# A nanobody against a lysine-rich face of a thioredoxin-like fold

This site mixed two kinds of chemistry: flexible, positively charged lysines and, between them, aromatic and aliphatic side chains. A binder had to accommodate the charges while covering the nonpolar surface. The target was a thioredoxin-like fold domain-containing protein from Cyanophyceae, and the binder a nanobody, numbered sequentially along its chain. All structures and binding effects here were computed, and none is an experimental finding.

Target: MKITLVKKINKDGNFCRKCVNVVEKLEKKGLMGRIDQIVVADEREPSSEGLDLAIKHGVEAAPFFIVDHEDGSTQVYSTYVRFFKEILNQKTSEREEVSEIMDRYPELDFI

Starting nanobody: QVQLVETGGGLVQPGGSLKLSCAASGSIVSKYDMGWYRQAPGKQRELVATMFTDGDTISEDSVKGRFTISRDNAKNTVYLQMNSLKPEDTAVYYCNADEDGFSGEEYWGQGTQVTVSS

In silico complex, binder last:
């Protein structure tokens, strides 16, 4: 299982407040080691990898998580609680199905 | 502001039991994901058990069957019943309240010491 965190840099050059908050939560819970890759959606860089990933996955907000499973399936989490619950379930069962957790975050203002 | 106060820690023999309580200021226990974490000296803080707002619970494998998280919404309190305690359970135990969403507030208690020693 590979976990990618996509973070946004705003036009003012700072990471978005939600991005800072999620990193702090993960650090305090001892979960940052579970993140395999961090990719930046930089609003100042139209070709940034993070913006491409947001478009590819139809995500309108940052932060979001991309979970790639060994069976080749991919799941995108745009809410903290669903991502957090998925990580905890993976610790207790590596065979948790993931294709049914494709919800949108209703208060997104990424783009 | 939310304040979390843990009680019920102490010294116990291997095989013994303790019940931890986390009293929250304000009516937050039904609105926040409530969790217990522990940190042994020289180690990273680790999850013990979490109760989500929908009532689902998840526990770490090392404590499954021994520890049970529960809540009393009327008392705004979360509990951790710890049975069959082992020396490896020795740690400071922290209560956590985490509001859903990336911008939600997160609160930690001061911790209560649990020591399992023969």
């Amino acid at each position: 299982m590979k976990i990618t965190l996509v973070k946004k840099i705003n036009k003012d050059g700072n990471f978005c407040r939600k991005c800072v908050n999620v990193v702090e939560k993960l650090e305090k819970k001892g979960l940052m080691g579970r993140i395999d890759q961090i990719v930046v959606a930089d609003e100042r860089e139209p070709s940034s990898e993070g913006l491409d990933l947001a478009i590819k996955h139809g995500v309108e907000a940052a932060p979001f998580f991309i979970v790639d499973h060994e069976d080749g399936s991919t799941q995108v989490y745009s809410t903290y609680v669903r991502f957090f619950k998925e990580i905890l379930n993976q610790k207790t069962s590596e065979r948790e199905e993931v294709s049914e957790i494709m919800d949108r975050y209703p208060e997104l203002d990424f783009i | 502001q939310v304040q979390l106060v843990e009680t019920g820690g102490g010294l116990v023999q291997p095989g013994g039991s303790l019940k931890l309580s986390c009293a929250a200021s304000g009516s937050i226990v039904s609105k926040y994901d409530m969790g217990w974490y522990r940190q042994a000296p020289g180690k990273q803080r680790e999850l013990v058990a979490t109760m989500f707002t929908d009532g689902d619970t998840i526990s770490e494998d090392s404590v499954k069957g021994r520890f049970t998280i529960s809540r009393d919404n009327a008392k705004n309190t979360v509990y951790l019943q710890m049975n069959s305690l082992k020396p490896e359970d020795t740690a400071v135990y922290y209560c956590n309240a985490d509001e859903d969403g990336f911008s939600g507030e997160e609160y930690w208690g001061q911790g209560t010491q649990v020591t399992v020693s023969s």

Each step modified the working design, the best so far. Substituted residues belong to the binder, and the partners they touch to the target.

## CDR1 and the CDR3 loop

The first step was D33W, at a CDR1 aspartate that only grazed target Val81. Modelled with the target, the variant was seemingly a weaker binder. It had no reliable pose, so contacts offered no explanation.

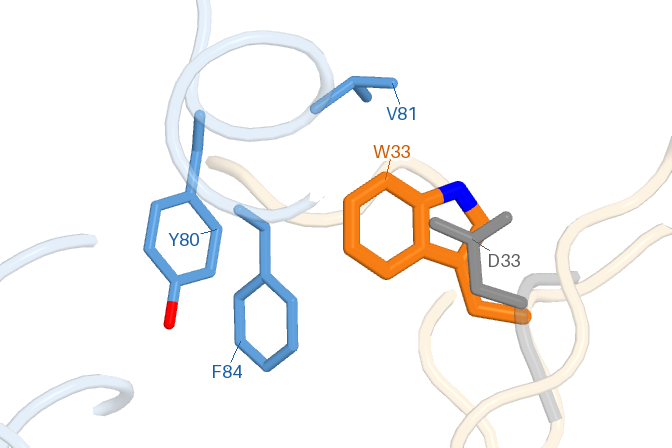
D33W near target Tyr80, Val81 and Phe84, with the old side chain gray, the new one orange and target residues blue. Throughout, dashed lines are the polar contacts of just the one model drawn; the text follows the consensus of the predictions, so the two can differ.

D33E+S59G+F102L changed two marginal contacts, with Val81 and Thr92, and the CDR3 phenylalanine lodged among target Lys18, Val22, Pro63, Phe65, Ser78, Thr79 and Tyr80. The set was predicted to hurt binding. No dependable complex emerged; leucine may have underfilled that pocket, though it was not tested alone.

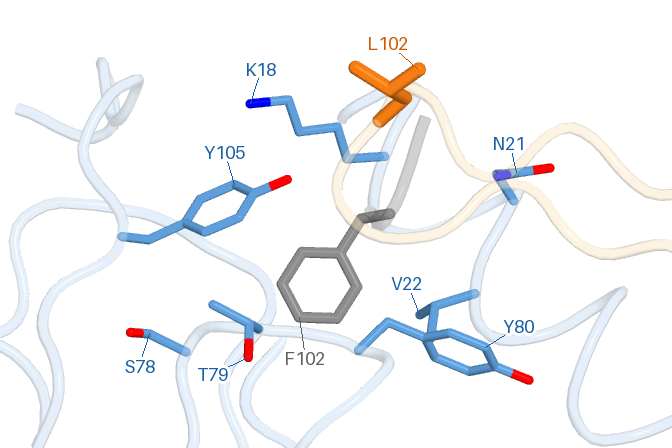
F102L overlaid on the earlier pose, near target Val22, Ser78, Thr79 and Tyr80.

In D54Q+D100Q+S103G, Asp54 of CDR2 had formed a salt bridge with Lys85, while Asp100 and Ser103 of CDR3 had rested against Val81 and Lys18. The modelled binder held the target less firmly. Its placement was uncertain, and the lost charge pair was only one possible cause.

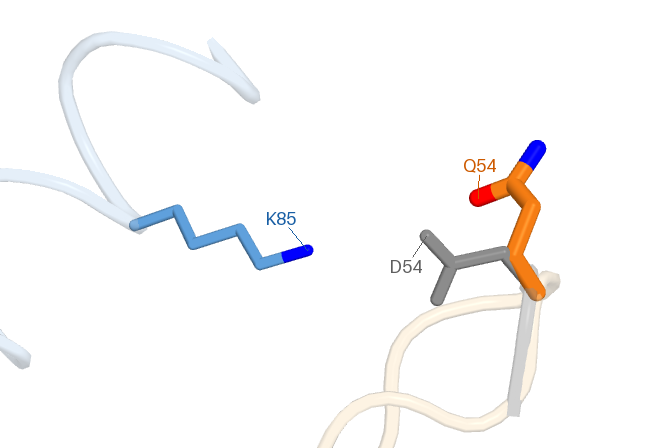
D54Q overlaid on the earlier pose, beside target Lys85.

S59V+D98H+S103D+E106Y revisited the Thr92 and Lys18 contacts and replaced two CDR3 acids: Asp98, paired with Lys25 and Lys29, and Glu106, paired with Lys29. These substitutions decreased predicted affinity. The pose was unresolved, plausibly because both lysines lost their counter-charges.

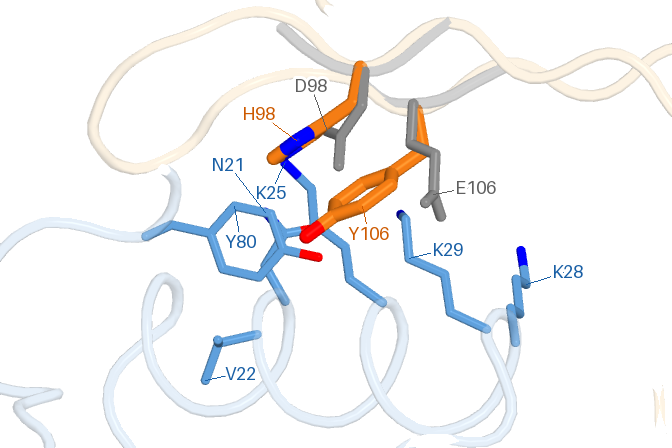
E106Y and D98H overlaid on the earlier pose, near target Lys25, Lys28 and Lys29.

G104L replaced a CDR3 glycine whose backbone hydrogen-bonded to Asn21 and Lys25. The computed effect was unfavorable, with no convincing pose. The loop may have needed glycine's small size or backbone freedom here.

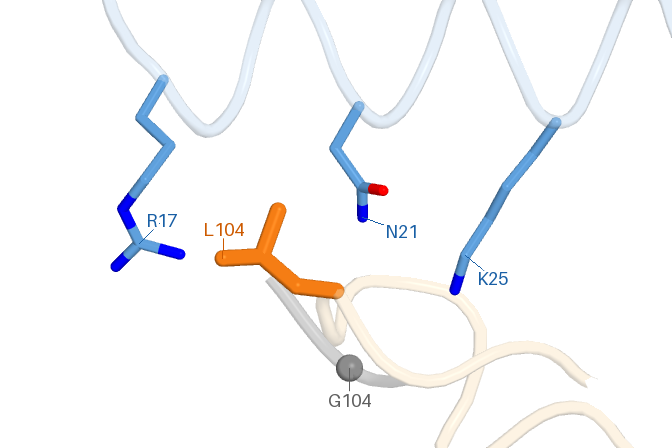
G104L overlaid on the earlier pose, near target Arg17, Asn21 and Lys25.

S103F enlarged the neighboring serine, which lay against Lys18. The modelled variant was seemingly no different as a binder and was not kept. The ring reached both Arg17 and Lys18, but covering these flexible side chains apparently added little.

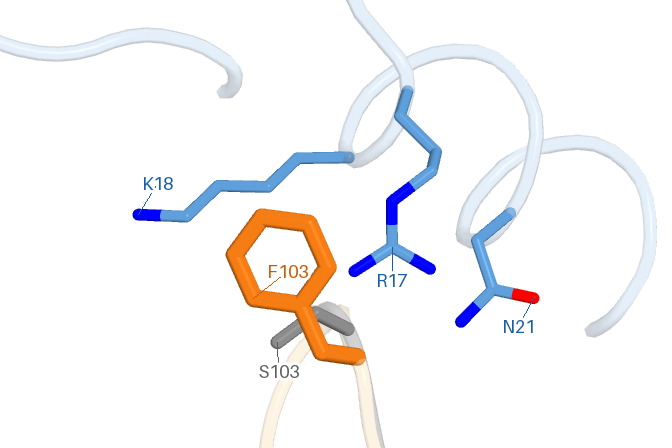
S103F beside target Arg17, Lys18 and Asn21.

## CDR2 and the tip of CDR3

D56N+I58N+F102L altered a CDR2 salt bridge to Lys85, an isoleucine against Leu88, and the pocket phenylalanine. The combination seemed to hurt predicted binding. No pose was trustworthy; losses of charge and nonpolar packing could each have contributed.

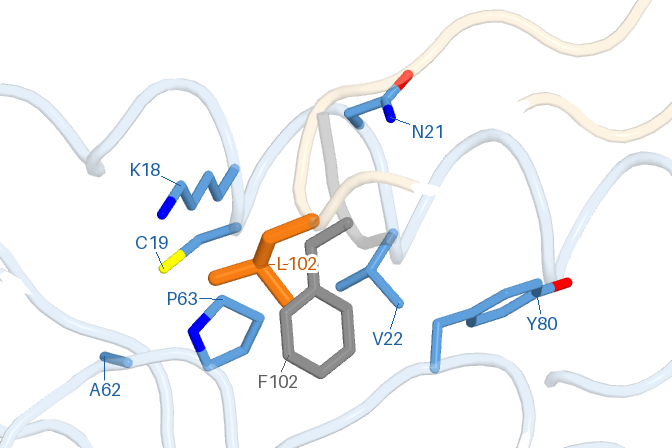
F102L overlaid on the earlier pose, near target Lys18, Val22, Pro63 and Tyr80.

T50I+F52Y+F102L+G104Q changed CDR2's Thr50, which brushed Phe84, and Phe52, which lay on Val81, Phe84 and Lys85, along with the pocket ring and the hydrogen-bonding glycine. The binder was predicted to hold the target less firmly and could not be placed with confidence. Every Leu102 variant had now lost ground, always in company with other substitutions.

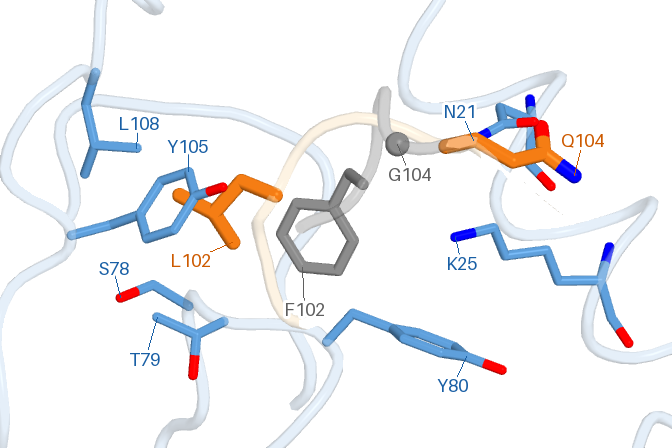
F102L and G104Q overlaid on the earlier pose, near target Asn21, Lys25 and Tyr80.

D100S shortened the CDR3 aspartate that sat against Val81. Introducing it increased predicted affinity, and it entered the working design. Ser100 settled on Tyr80, and binder Asp98 gained packing and a hydrogen bond with that tyrosine, although the Gly30 contact of binder Gln44 and the Lys18 contact of Ser103 lapsed. Removing a carboxylate from a nonpolar neighborhood probably helped.

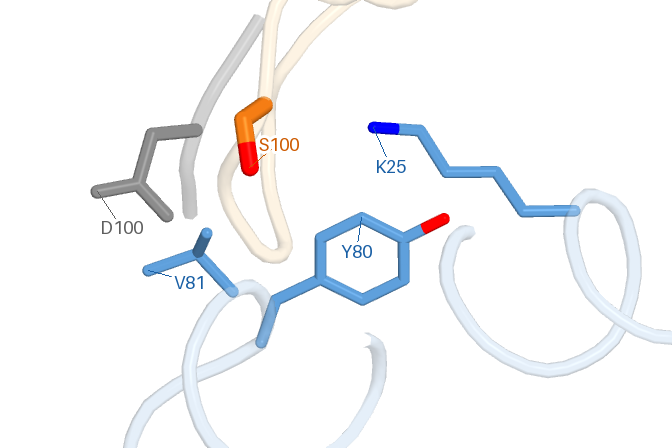
D100S near target Lys25, Tyr80 and Val81.

D54I+D56L+G101K+E106L replaced both acids paired with Lys85, the acid paired with Lys29, and a CDR3 glycine whose backbone bonded to Lys25. The computed effect was strongly unfavorable, leaving no credible pose. Removing three negative charges and adding a positive one likely suited this cationic face poorly.

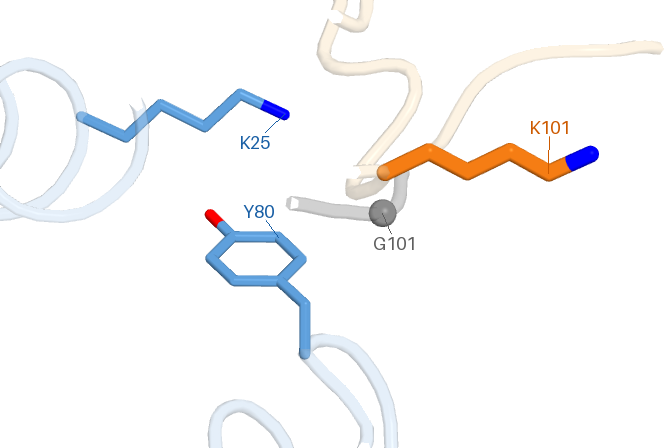
G101K overlaid on the earlier pose, near target Lys25 and Tyr80.

D56L+I58D+G101K again changed Asp56 and Gly101, partners of Lys85 and Lys25, plus Ile58, which now touched Lys85 and Leu88. The modelled variant was seemingly a weaker binder. It docked differently: Asp58 paired with Lys25 and hydrogen-bonded to Tyr80, Lys101 reached target Lys8 and Glu60, and Leu56 skimmed Thr79 and Arg82. The new salt bridges apparently did not compensate for leaving the original arrangement.

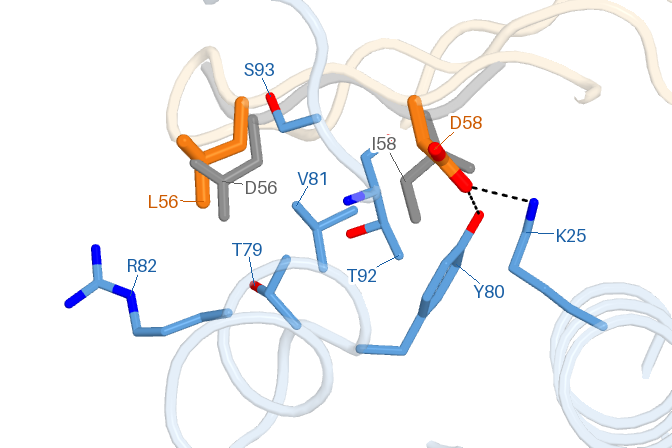
I58D and D56L near target Lys25, Thr79, Tyr80 and Arg82, with the old binder overlaid on the new pose.

## The surface from Tyr80 to Thr92

D33W+I58F+S100M+F102Y enlarged four residues: Asp33 at the edge of Val81, Ile58 on Lys85 and Leu88, Ser100 on Tyr80, and Phe102 in its pocket. Together they were predicted to help binding and were carried forward. Trp33 spread across Tyr80, Val81, Phe84, Lys85 and Glu96, hydrogen-bonding to the last. Phe58 touched Leu88, Met100 met Val81 and Glu96, and Tyr102 kept the pocket contacts. Both salt bridges to Lys85 disappeared, so broader packing may have outweighed them.

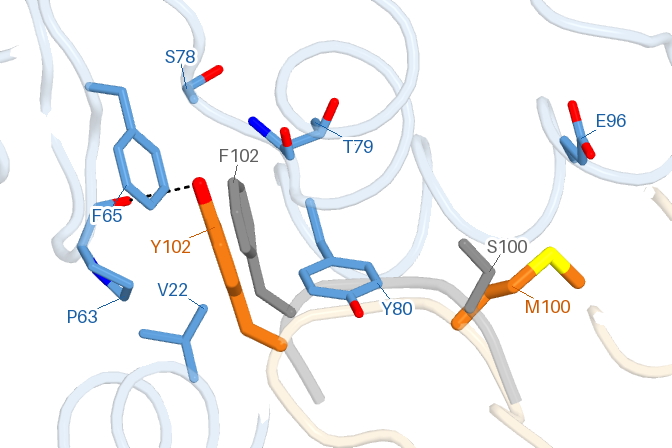
F102Y and S100M near target Pro63, Phe65, Tyr80 and Glu96, with the old binder overlaid on the new pose.

W33D reversed just the tryptophan covering that patch. The modelled binder held the target far less firmly and lost its defined pose. Trp33 therefore mattered in this design, although it had been unfavorable in the starting one. Its value seemed to depend on the accompanying substitutions.

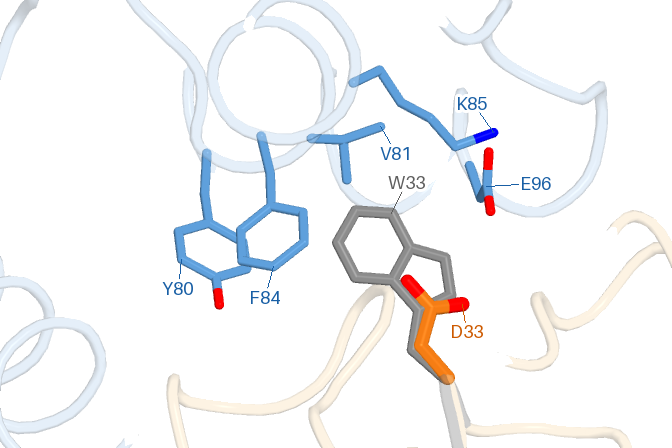
W33D overlaid on the earlier pose, near target Tyr80, Val81, Phe84, Lys85 and Glu96.

F58W+G101S+E105A changed the ring on Leu88, the glycine bonded to Lys25, and a CDR3 glutamate that scarcely reached Lys25. Predicted affinity increased, and this became the working design. In a shifted pose, Trp58 lay on Leu88 and Lys91 and hydrogen-bonded to Thr92, while Ser101 and Ala105 kept their predecessors' contacts. Binder Leu47 and Met100 gained Phe84, but Trp33 lost its Tyr80 contact and Glu96 hydrogen bond. The larger indole was a plausible contributor, though not isolated.

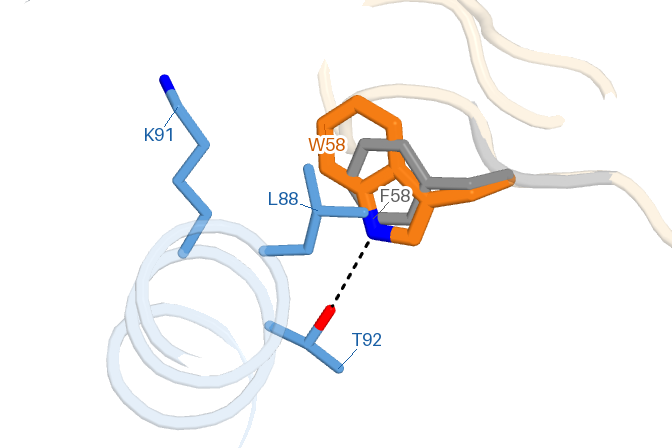
F58W beside target Leu88, Lys91 and Thr92, with the old binder overlaid on the new pose.

W58R exchanged that indole, which spanned Leu88, Lys91 and Thr92, for a cation. The computed effect was strongly unfavorable. Arg58 made only a hydrogen bond to the Leu88 backbone, and as the pose moved, binder Tyr102 lost its bond to Ser78 and Glu106 its packing on Lys25. Lost nonpolar cover and repulsion from Lys91 were likely causes.

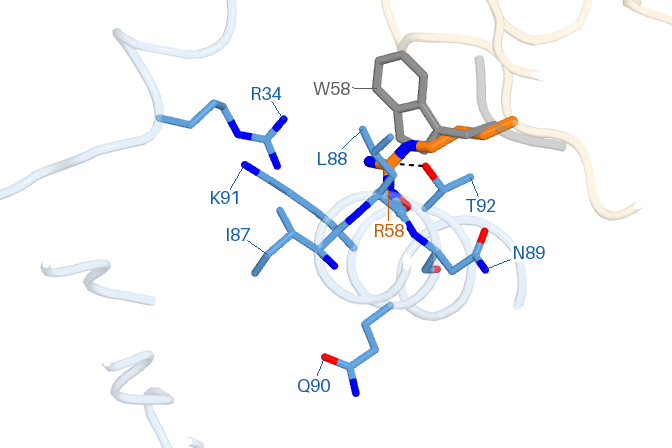
W58R near target Leu88, Lys91 and Thr92, with the old binder overlaid on the new pose.

I28T+T53S+M100S+Y102F changed two residues without steady contacts, in CDR1 and CDR2, plus Met100 on Tyr80, Val81 and Phe84, and Tyr102, by now hydrogen-bonded to the Pro63 and Ser78 backbones. The modelled variant was seemingly no different as a binder and was not adopted. Ser100 retained only Tyr80, while Phe102 filled the same pocket and its backbone bonded to Asn21. With the pose shifted, Trp33 regained Tyr80 and binder Phe52 regained Lys85, perhaps offsetting the losses.

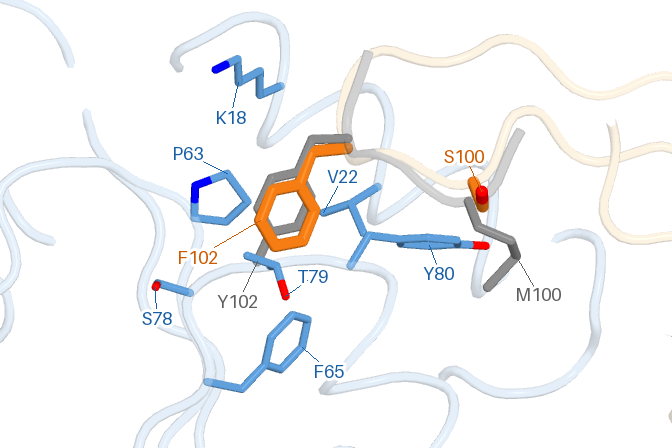
Y102F and M100S near target Val22, Pro63, Phe65, Ser78 and Tyr80.

## The whole interface

The best design carried D33W+I58W+D100M+G101S+F102Y+E105A. It was predicted to bind far better than the starting nanobody, with a confidently modelled interface.

Final nanobody: QVQLVETGGGLVQPGGSLKLSCAASGSIVSKYWMGWYRQAPGKQRELVATMFTDGDTWSEDSVKGRFTISRDNAKNTVYLQMNSLKPEDTAVYYCNADEMSYSGAEYWGQGTQVTVSS

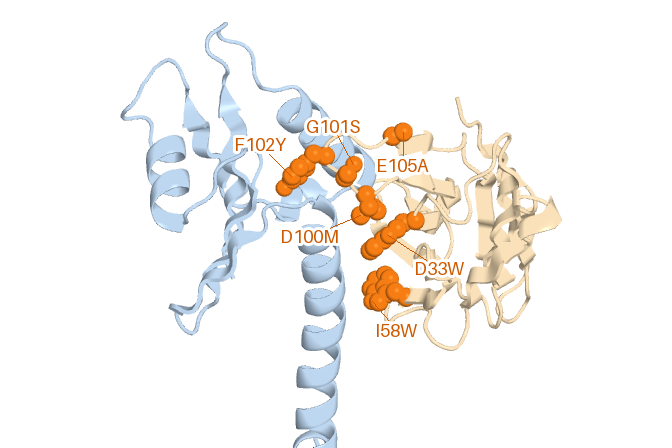
The final complex, with the target pale blue, the binder pale orange and side chains differing from the start as orange spheres.

The predictions favored three aromatic anchors on the binder: phenylalanine or tyrosine at 102 in the pocket around target Val22, Pro63, Phe65 and Tyr80; tryptophan at 58 over Leu88 and Lys91; and, given the other changes, tryptophan at 33 over Val81, Phe84 and Lys85. They also favored an uncharged serine or methionine at 100, glycine at 104 and a small residue at 101. Binder Asp98 and Glu106 supplied counter-charges for target Lys25 and Lys29, whereas the salt bridges to Lys85 appeared dispensable once packing had grown.

The predictions disfavored arginine at 58, leucine at 104 and a return to aspartate at 33. Less certainly, because these were only tried in combinations, they argued against leucine at 102, lysine at 101 and stripping the acids that faced the target's lysines.